Fitting a minibinder to a Burkholderia peptidase C39-like domain

A tyrosine on a short helix is the landmark of this site on the peptidase C39-like domain-containing protein from Burkholderia. Beside it runs a loop carrying valine, glutamate and isoleucine. The binder is a 64-residue, two-helix miniprotein.

Target sequence: MSEVFVDNLVGMRYISQDTLSPSYCGNGFSSEAEAQAWRDRACGIACVSMILLAKLQSTPPLGTLIKEGIERQAYVPEIGWSHYGLASMLADRGIEAEVKALSGVGALIELLSLGKSAILSVAPRLTPVISNGNIKKSGHLILVHGLVLKERSPTHCIFSDPDYEQGQGNFSFRREIHDVTSFSSFRGIVV

Starting binder: NEMNEGNYKEQVKLWQKLSKEYKKLMRIYKRNKRRGASKKEVKEVYDKAQKVKEKAEEIAEFFS

The two are predicted to dock like this:
């Protein structure tokens, strides 16, 4: 066998953080302006939504989940979505979710081999960038939900990135396991 | 203090306090530089600001 694809979120469909697509109303917003304000800030919520769809076979509109997250104080302007806040949204729906700082790609592969998935913190800079006397957001959240195996050995992790600018065509993609360290500190939420 | 599903809101409040303090210290730093304050006075405020920034960044590591 050449390659085997393992996907731990059976029943998942890609969910973009693009709150305007297909429409602001369909995404649960009352106006286009409201949806636009969240378009670049909904990565964590889109990851939660993909997990809900896989685990529960349905998910609320993004705007509904965003409102819930705001009510829980899970969103903090300038630094983004609390991993603990997002985990609490999953836990309230009966989905086991644990905030972790994984020791490295080996720990990520281990959890994926056990059938788990993760919302993973990624970006060139995983801590807020301080500029002009302000602390600014610098992180992004993506979903890692599978492995590619060659001759029974993991070679790639399978990701879905909710950022509509990165998701040209097929929004699920693979990355070689040895490259993941270059874009993640391995902090996130294991499900 | 360990952060979890039940106490992360206290860490958010702490981050907000640290963010305000950082902004205050950086305004003082910039004012001291404009006024020609001594290198020692400028450095003291800057070092204090950087310690506050480091604490804020530790909290922020569990966000996006």
């Amino acid at each position: 066998m050449s390659e085997v694809f393992v996907d731990n979120l059976v029943g998942m469909r890609y969910i973009s953080q693009d709150t305007l697509s297909p429409s602001y109303c369909g995404n649960g917003f009352s106006s286009e302006a409201e949806a636009q304000a969240w378009r670049d800030r909904a990565c964590g919520i889109a990851c939660v939504s993909m997990i809900l769809l896989a685990k529960l076979q349905s998910t609320p509109p993004l705007g509904t989940l965003i409102k819930e997250g705001i009510e829980r104080q899970a969103y903090v302007p300038e630094i983004g979505w609390s991993h603990y806040g997002l985990a609490s949204m999953l836990a309230d729906r009966g989905i086991e979710a644990e905030v972790k700082a994984l020791s490295g790609v080996g720990a990520l592969i281990e959890l994926l081999s056990l059938g788990k998935s993760a919302i993973l913190s990624v970006a060139p800079r995983l801590t807020p960038v301080i500029s002009n006397g302000n602390i600014k957001k610098s992180g992004h959240l993506i979903l890692v939900h599978g492995l590619v195996l060659k001759e029974r050995s993991p070679t790639h992790c399978i990701f879905s990135d909710p950022d509509y600018e990165q998701g040209q065509g097929n929004f699920s993609f693979r990355r070689e396991i040895h490259d993941v360290t270059s874009f993640s500190s391995f902090r996130g939420i294991v499900v | 203090n360990e952060m979890n599903e039940g106490n992360y809101k206290e860490q958010v409040k702490l981050w907000q306090k640290l963010s305000k303090e950082y902004k205050k210290l950086m305004r003082i730093y910039k004012r001291n530089k404009r006024r020609g304050a001594s290198k020692k006075e400028v450095k003291e405020v800057y070092d204090k600001a950087q310690k506050v920034k480091e604490k804020a960044e530790e909290i922020a590591e569990f966000f996006s």

All the structures and outcomes here come from computation, and none from experiment. Each design is built on the current lead, initially the starting binder, and compared with it.

What does N4T do in the binder's N-terminal loop? Prediction: affinity decreases sharply. Asn4 only grazes the target's Tyr84, which hardly explains the drop, and the threonine version cannot be placed reliably on the target.

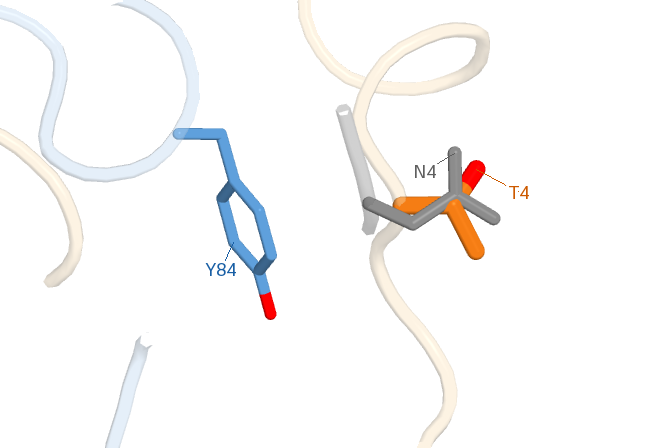
N4T beside the target's Tyr84, with the old side chain gray, the new one orange and target residues blue. In every panel, a dashed line is a polar contact in that particular model; the text counts only contacts that most of the models share.

How about F62E, at the end of the second helix? Prediction: binding weakens. Phe62 rests against the target's Tyr84 and Val99, and its backbone hydrogen-bonds to that of His83. The new binding mode is uncertain, but a charge probably suits these nonpolar neighbors poorly.

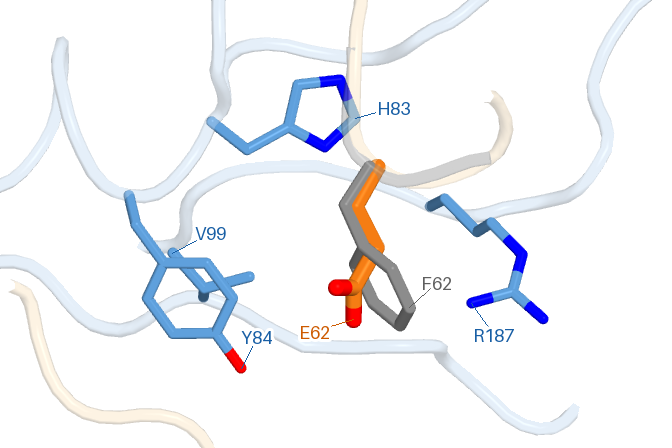
F62E with the target's His83, Tyr84, Val99 and Arg187.

What follows from K23Q in the first helix? Prediction: a large loss. Lys23 just brushes the target's Glu78, Gly133 and Asn134, and glutamine leaves no dependable model of the complex. Losing a positive charge near Glu78 may contribute.

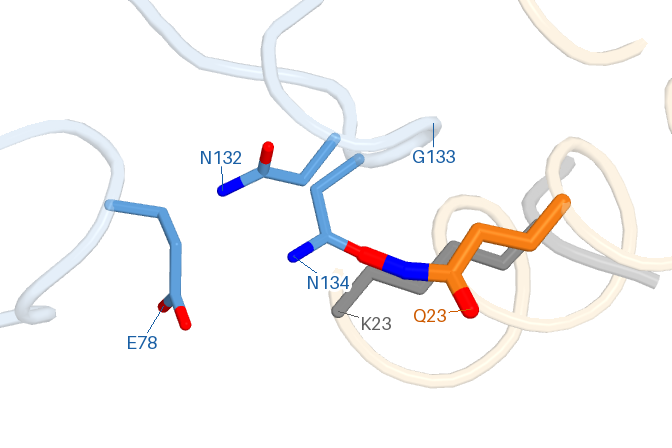
K23Q near the target's Glu78, Gly133 and Asn134.

And E61N, in the second helix? Prediction: affinity holds about level. Glu61 forms a salt bridge with the target's Arg187, while asparagine touches that arginine without pairing charges. The bridge seems dispensable, perhaps because water competes for it.

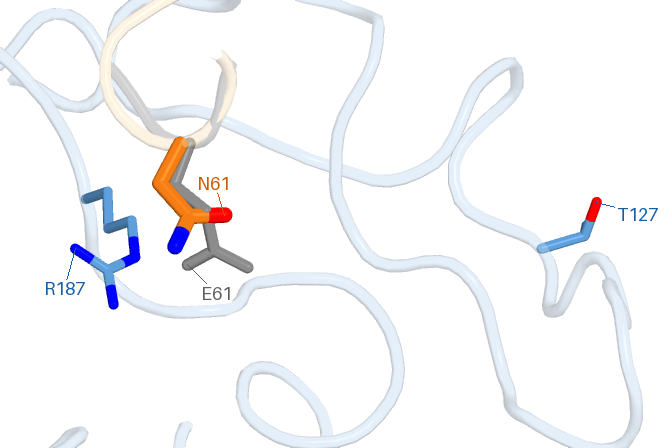
E61N with the target's Thr127 and Arg187.

What if V12Y, Y22W and A60Q alter both helices together? Prediction: the trio is expected to hurt badly. In the lead, Val12 meets the target's Val76, Tyr22 lies on Gly133 and Ala60 skims Ile79. All three grow, so crowding is plausible, but the new arrangement is unclear and no single change can be blamed.

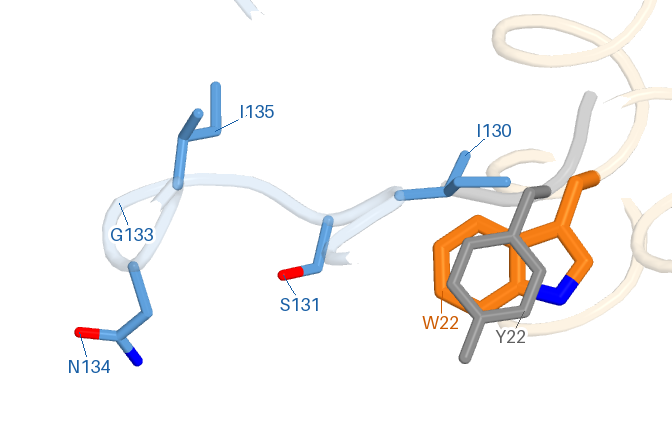
Y22W with the target's Ile130, Gly133 and Asn134.

How do E5L, W15Q and K23A fare, in the N-terminal loop and first helix? Prediction: binding is greatly diminished. Glu5 contacts the target's Ser88, Trp15 covers Val76, Glu78 and Ile79, and Lys23 sits near Glu78. Removing the broad tryptophan ring or the lysine's charge could matter, though the changes come together and yield no trustworthy placement.

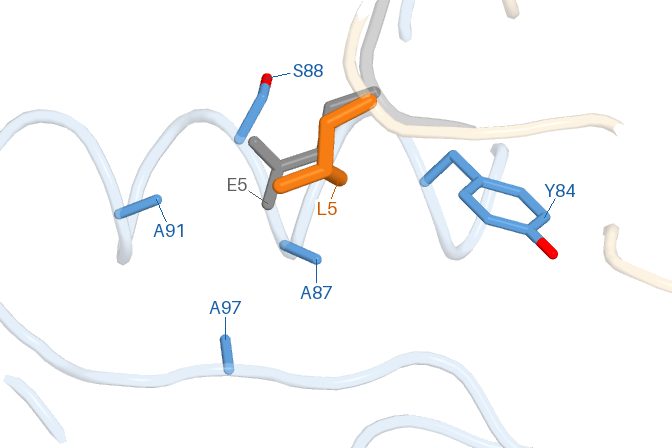
E5L with the target's Tyr84, Ala87, Ser88 and Ala91.

What does F62Q do to the second helix? Prediction: affinity decreases. Glutamine, like glutamate, leaves the binder's position in doubt. Since it is neutral, the likelier problem in both cases is losing the ring that lies against the target's Tyr84 and Val99.

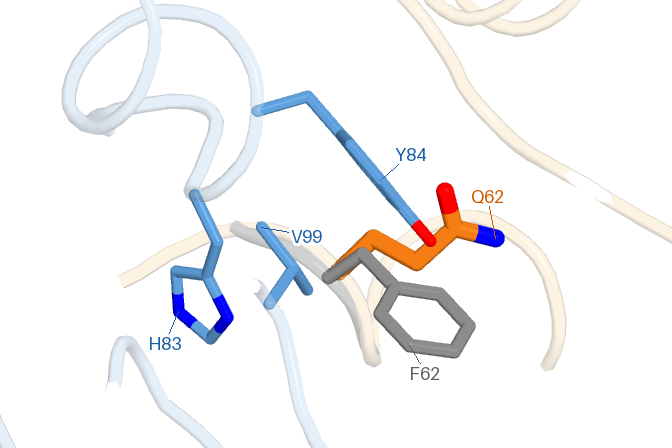
F62Q with the target's His83, Tyr84 and Val99.

What comes of E57D, also in the second helix? Prediction: a gain, making this the current lead. Neither glutamate nor the shorter aspartate touches the target consistently. The binder's Ser64 picks up a backbone hydrogen bond to the target's Gly139, but the local contacts offer no explanation.

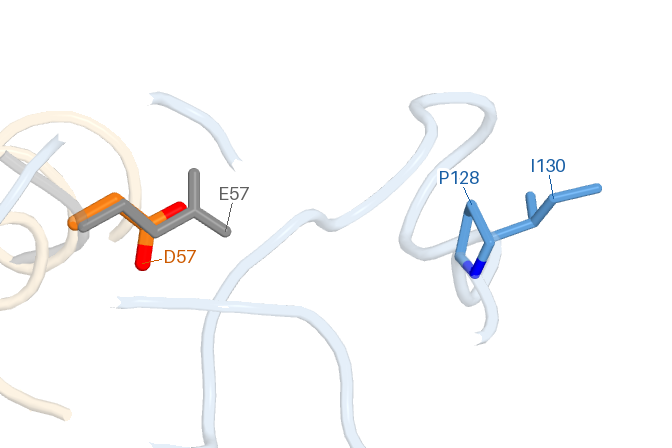
E57D with the target's Pro128 and Ile130.

How does E5M play out in the N-terminal loop? Prediction: binding strengthens, and Met5 joins Asp57 in the current lead. Glutamate reaches only the target's Ser88, whereas methionine spreads across Tyr84, Ala87, Ser88 and Ala91. A flexible, nonpolar chain seems to suit this helix face, even though Ser64's new bond to Gly139 disappears.

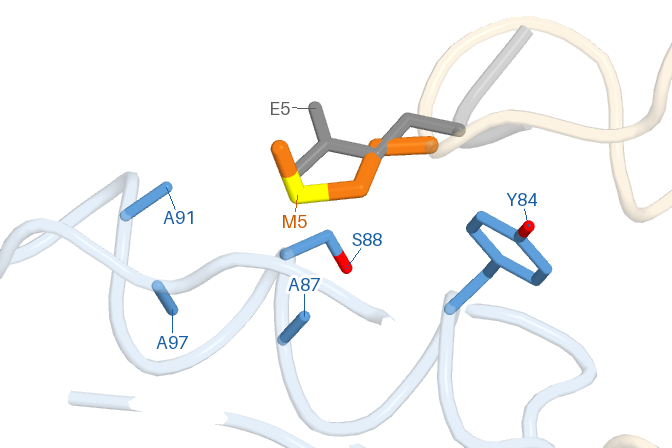
E5M with the target's Tyr84, Ala87, Ser88 and Ala91.

What happens when A60V, E61Y and F62S rewrite the second helix's tip? Prediction: affinity falls steeply. Val60 still touches the target's Ile79, and Tyr61 meets Arg187 without a salt bridge. Ser62 keeps His83 and Tyr84 but gives up Val99 and Ala101. Ser64 regains its Gly139 bond, while Lys23 loses the salt bridge it now makes with Glu78. The missing phenylalanine fits earlier results, but is not isolated here.

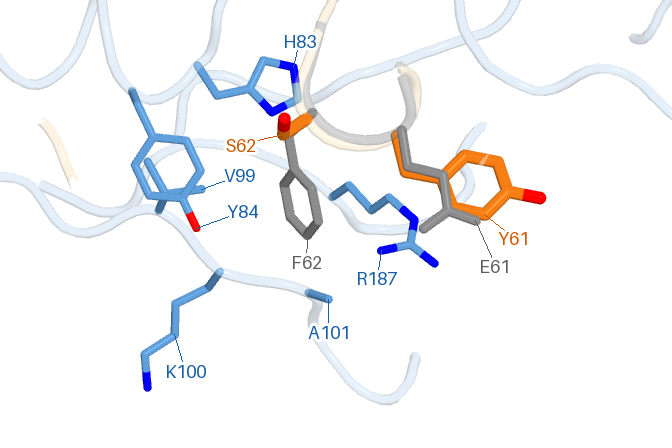
F62S and E61Y with the target's Tyr84, Val99, Ala101 and Arg187.

What does the loop change N4T do on this lead? Prediction: essentially no difference in affinity, and the lead stays. Both side chains merely brush the target's Tyr84. The same change was costly before Met5 and Asp57 arrived, so its effect appears to depend on the rest of the binder.

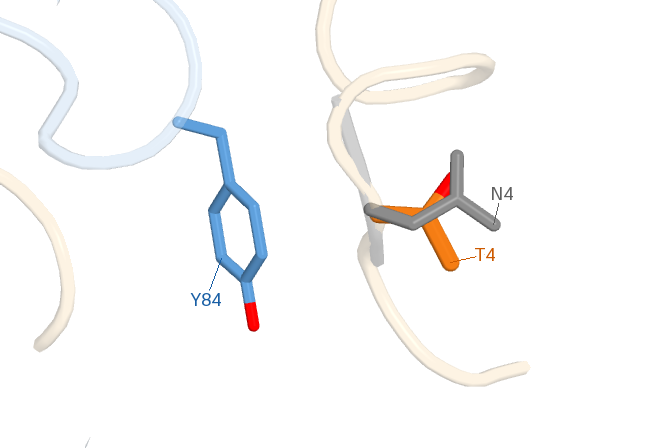
N4T next to the target's Tyr84.

What if N4T is joined by Y8W and V12T in the first helix? Prediction: the set boosts binding, and all three enter the current lead. Trp8 gives up tyrosine's hydrogen bond to the backbone of the target's Arg72, keeps Ser82, Tyr84 and Gly85, and adds Gln73 and Ala74. Thr12 loosens contact with Val76, Lys9 eases off Gln73, and Thr4 still skims Tyr84. The wider ring is an appealing explanation, but its effect cannot be separated from its companions'.

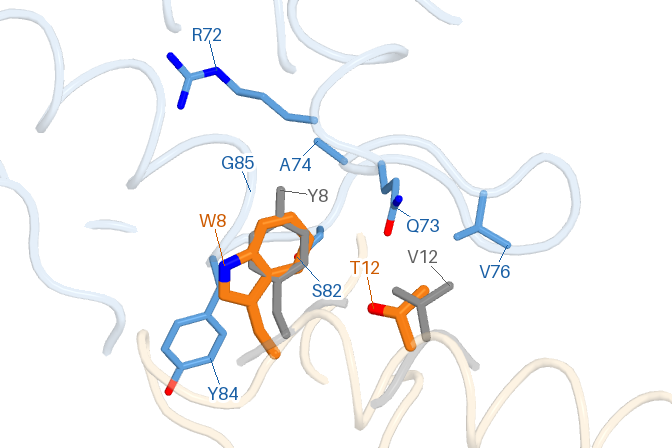
Y8W and V12T with the target's Gln73, Ala74, Val76, Ser82 and Tyr84.

How about F63L, in the C-terminal tail? Prediction: binding weakens considerably. Phe63 nestles among the target's Val76, Ile79, Trp81 and Ser82, while leucine retains only Ile79 and Ser82. The binder's Thr12 and Phe62 add contacts, but Trp15, Ala60 and Ser64 each lose one. Leucine is hydrophobic too, so the ring's size and shape probably matter.

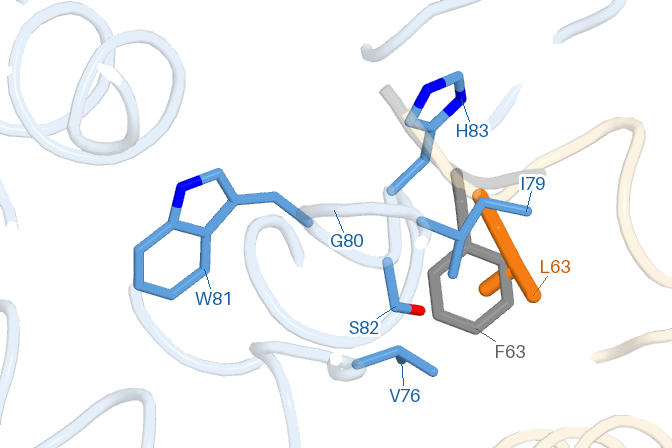
F63L with the target's Val76, Ile79, Trp81 and Ser82.

What do M3I, K9Y and K13R do in the N-terminal loop and first helix? Prediction: together they are expected to hurt. Ile3 preserves methionine's packing and backbone hydrogen bond with the target's Tyr84. Tyr9 presses more closely on Arg72 and Gln73, and Arg13, like lysine, hardly reaches Gln73. Ala60 slips off Ile79, but these contacts reveal no clear cause.

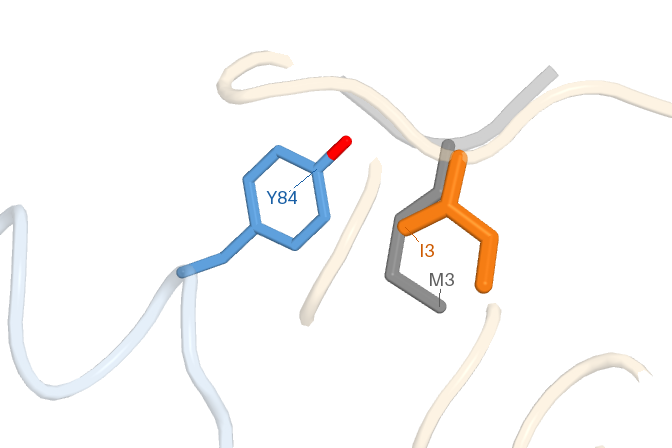
M3I beside the target's Tyr84.

What does S64Y do at the C-terminus? Prediction: affinity decreases. Ser64 hydrogen-bonds to the target's Trp81, His83 and Ser121 and touches Gly139. Tyrosine adds a hydrogen bond to Arg41's backbone and packs against Cys43, Ile79, Gly80, Trp81 and Leu141. However, it loses the His83 bond and serine's side-chain bond to Trp81, which may be worth more than the extra surface.

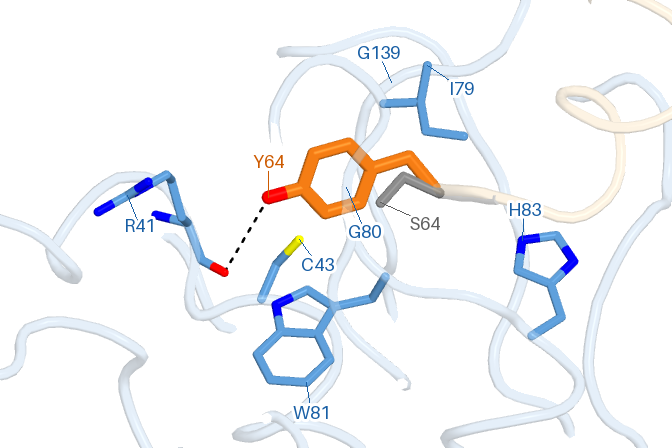
S64Y with the target's Arg41, Cys43, Trp81, His83 and Gly139.

What follows from W8L in the first helix? Prediction: a heavy loss. Trp8 spans the target's Gln73, Ala74, Ser82, Tyr84 and Gly85, and with leucine the binder has no convincing placement. This patch accepts both tyrosine and tryptophan, suggesting that it needs a broad, flat side chain.

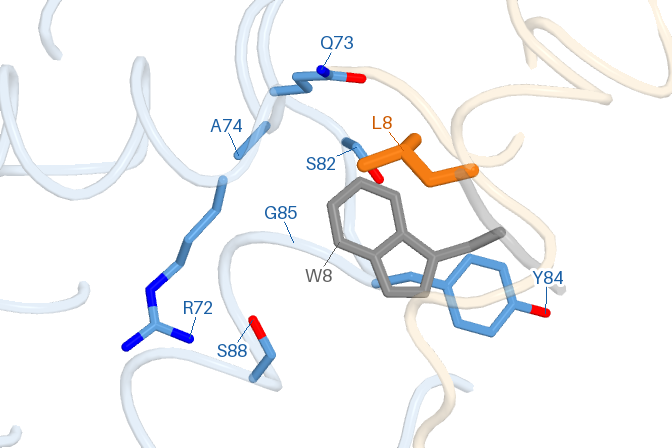
W8L with the target's Gln73, Ala74, Ser82, Tyr84 and Gly85.

And W8L combined with E61Q and S64Y, across both helices and the tail? Prediction: binding is sharply diminished. The changes remove the ring beside the target's Tyr84, the charge facing Arg187 and the serine bonded to Trp81, and the resulting complex is uncertain. W8L and S64Y are each unfavorable alone, while the share of E61Q is unknown.

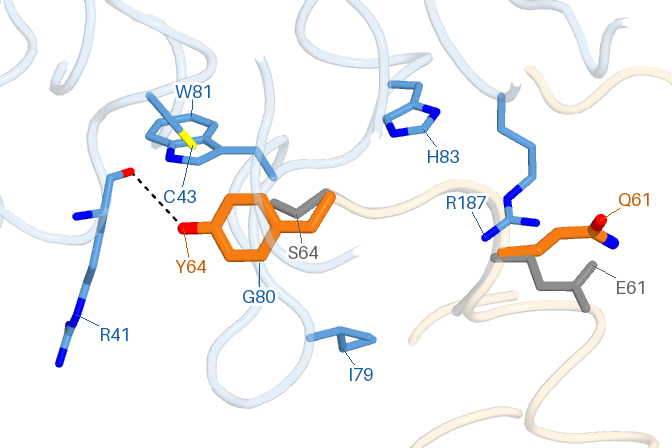
S64Y and E61Q with the target's Arg41, Trp81, His83 and Arg187.

The best design overall carries N4T, E5M, Y8W, V12T and E57D. Its interface is modelled with confidence, and it is predicted to bind far more strongly than the starting binder.

Final binder: NEMTMGNWKEQTKLWQKLSKEYKKLMRIYKRNKRRGASKKEVKEVYDKAQKVKEKADEIAEFFS

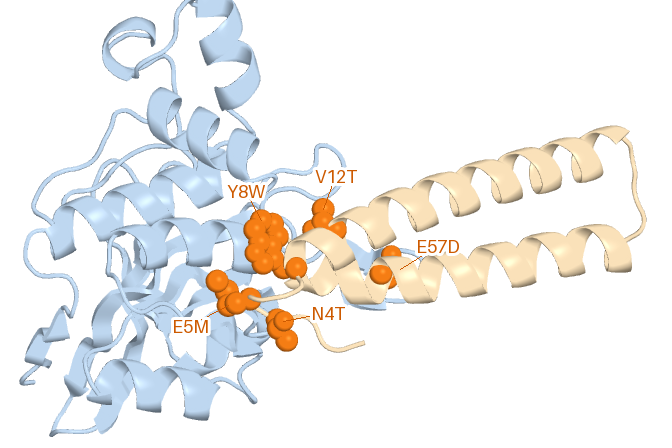
The whole final complex, with the target pale blue, the binder pale orange and side chains that differ from the start as orange spheres.

The predictions favor a binder that surrounds the target's Tyr84 with nonpolar side chains: methionine at binder position 5, a broad aromatic at 8 and phenylalanine at 62, with Met3 adding a backbone hydrogen bond. Along the target's loop they favor phenylalanine at 63, against Val76, Ile79 and Trp81. Trp15 covers the same loop, though it is never changed alone.

Among polar contacts, the models prefer a small serine at 64, bonded to the target's Trp81, His83 and Ser121, and lysine at 23 near Glu78, which Ser19 also hydrogen-bonds in the final design. The salt bridge from 61 to Arg187 looks optional, and aspartate at 57 is favored for reasons the contacts leave open. The predictions argue against leucine at 8 or 63, polar replacements at 62, glutamine at 23 and a bulky tyrosine at 64, however much more of the target it touches.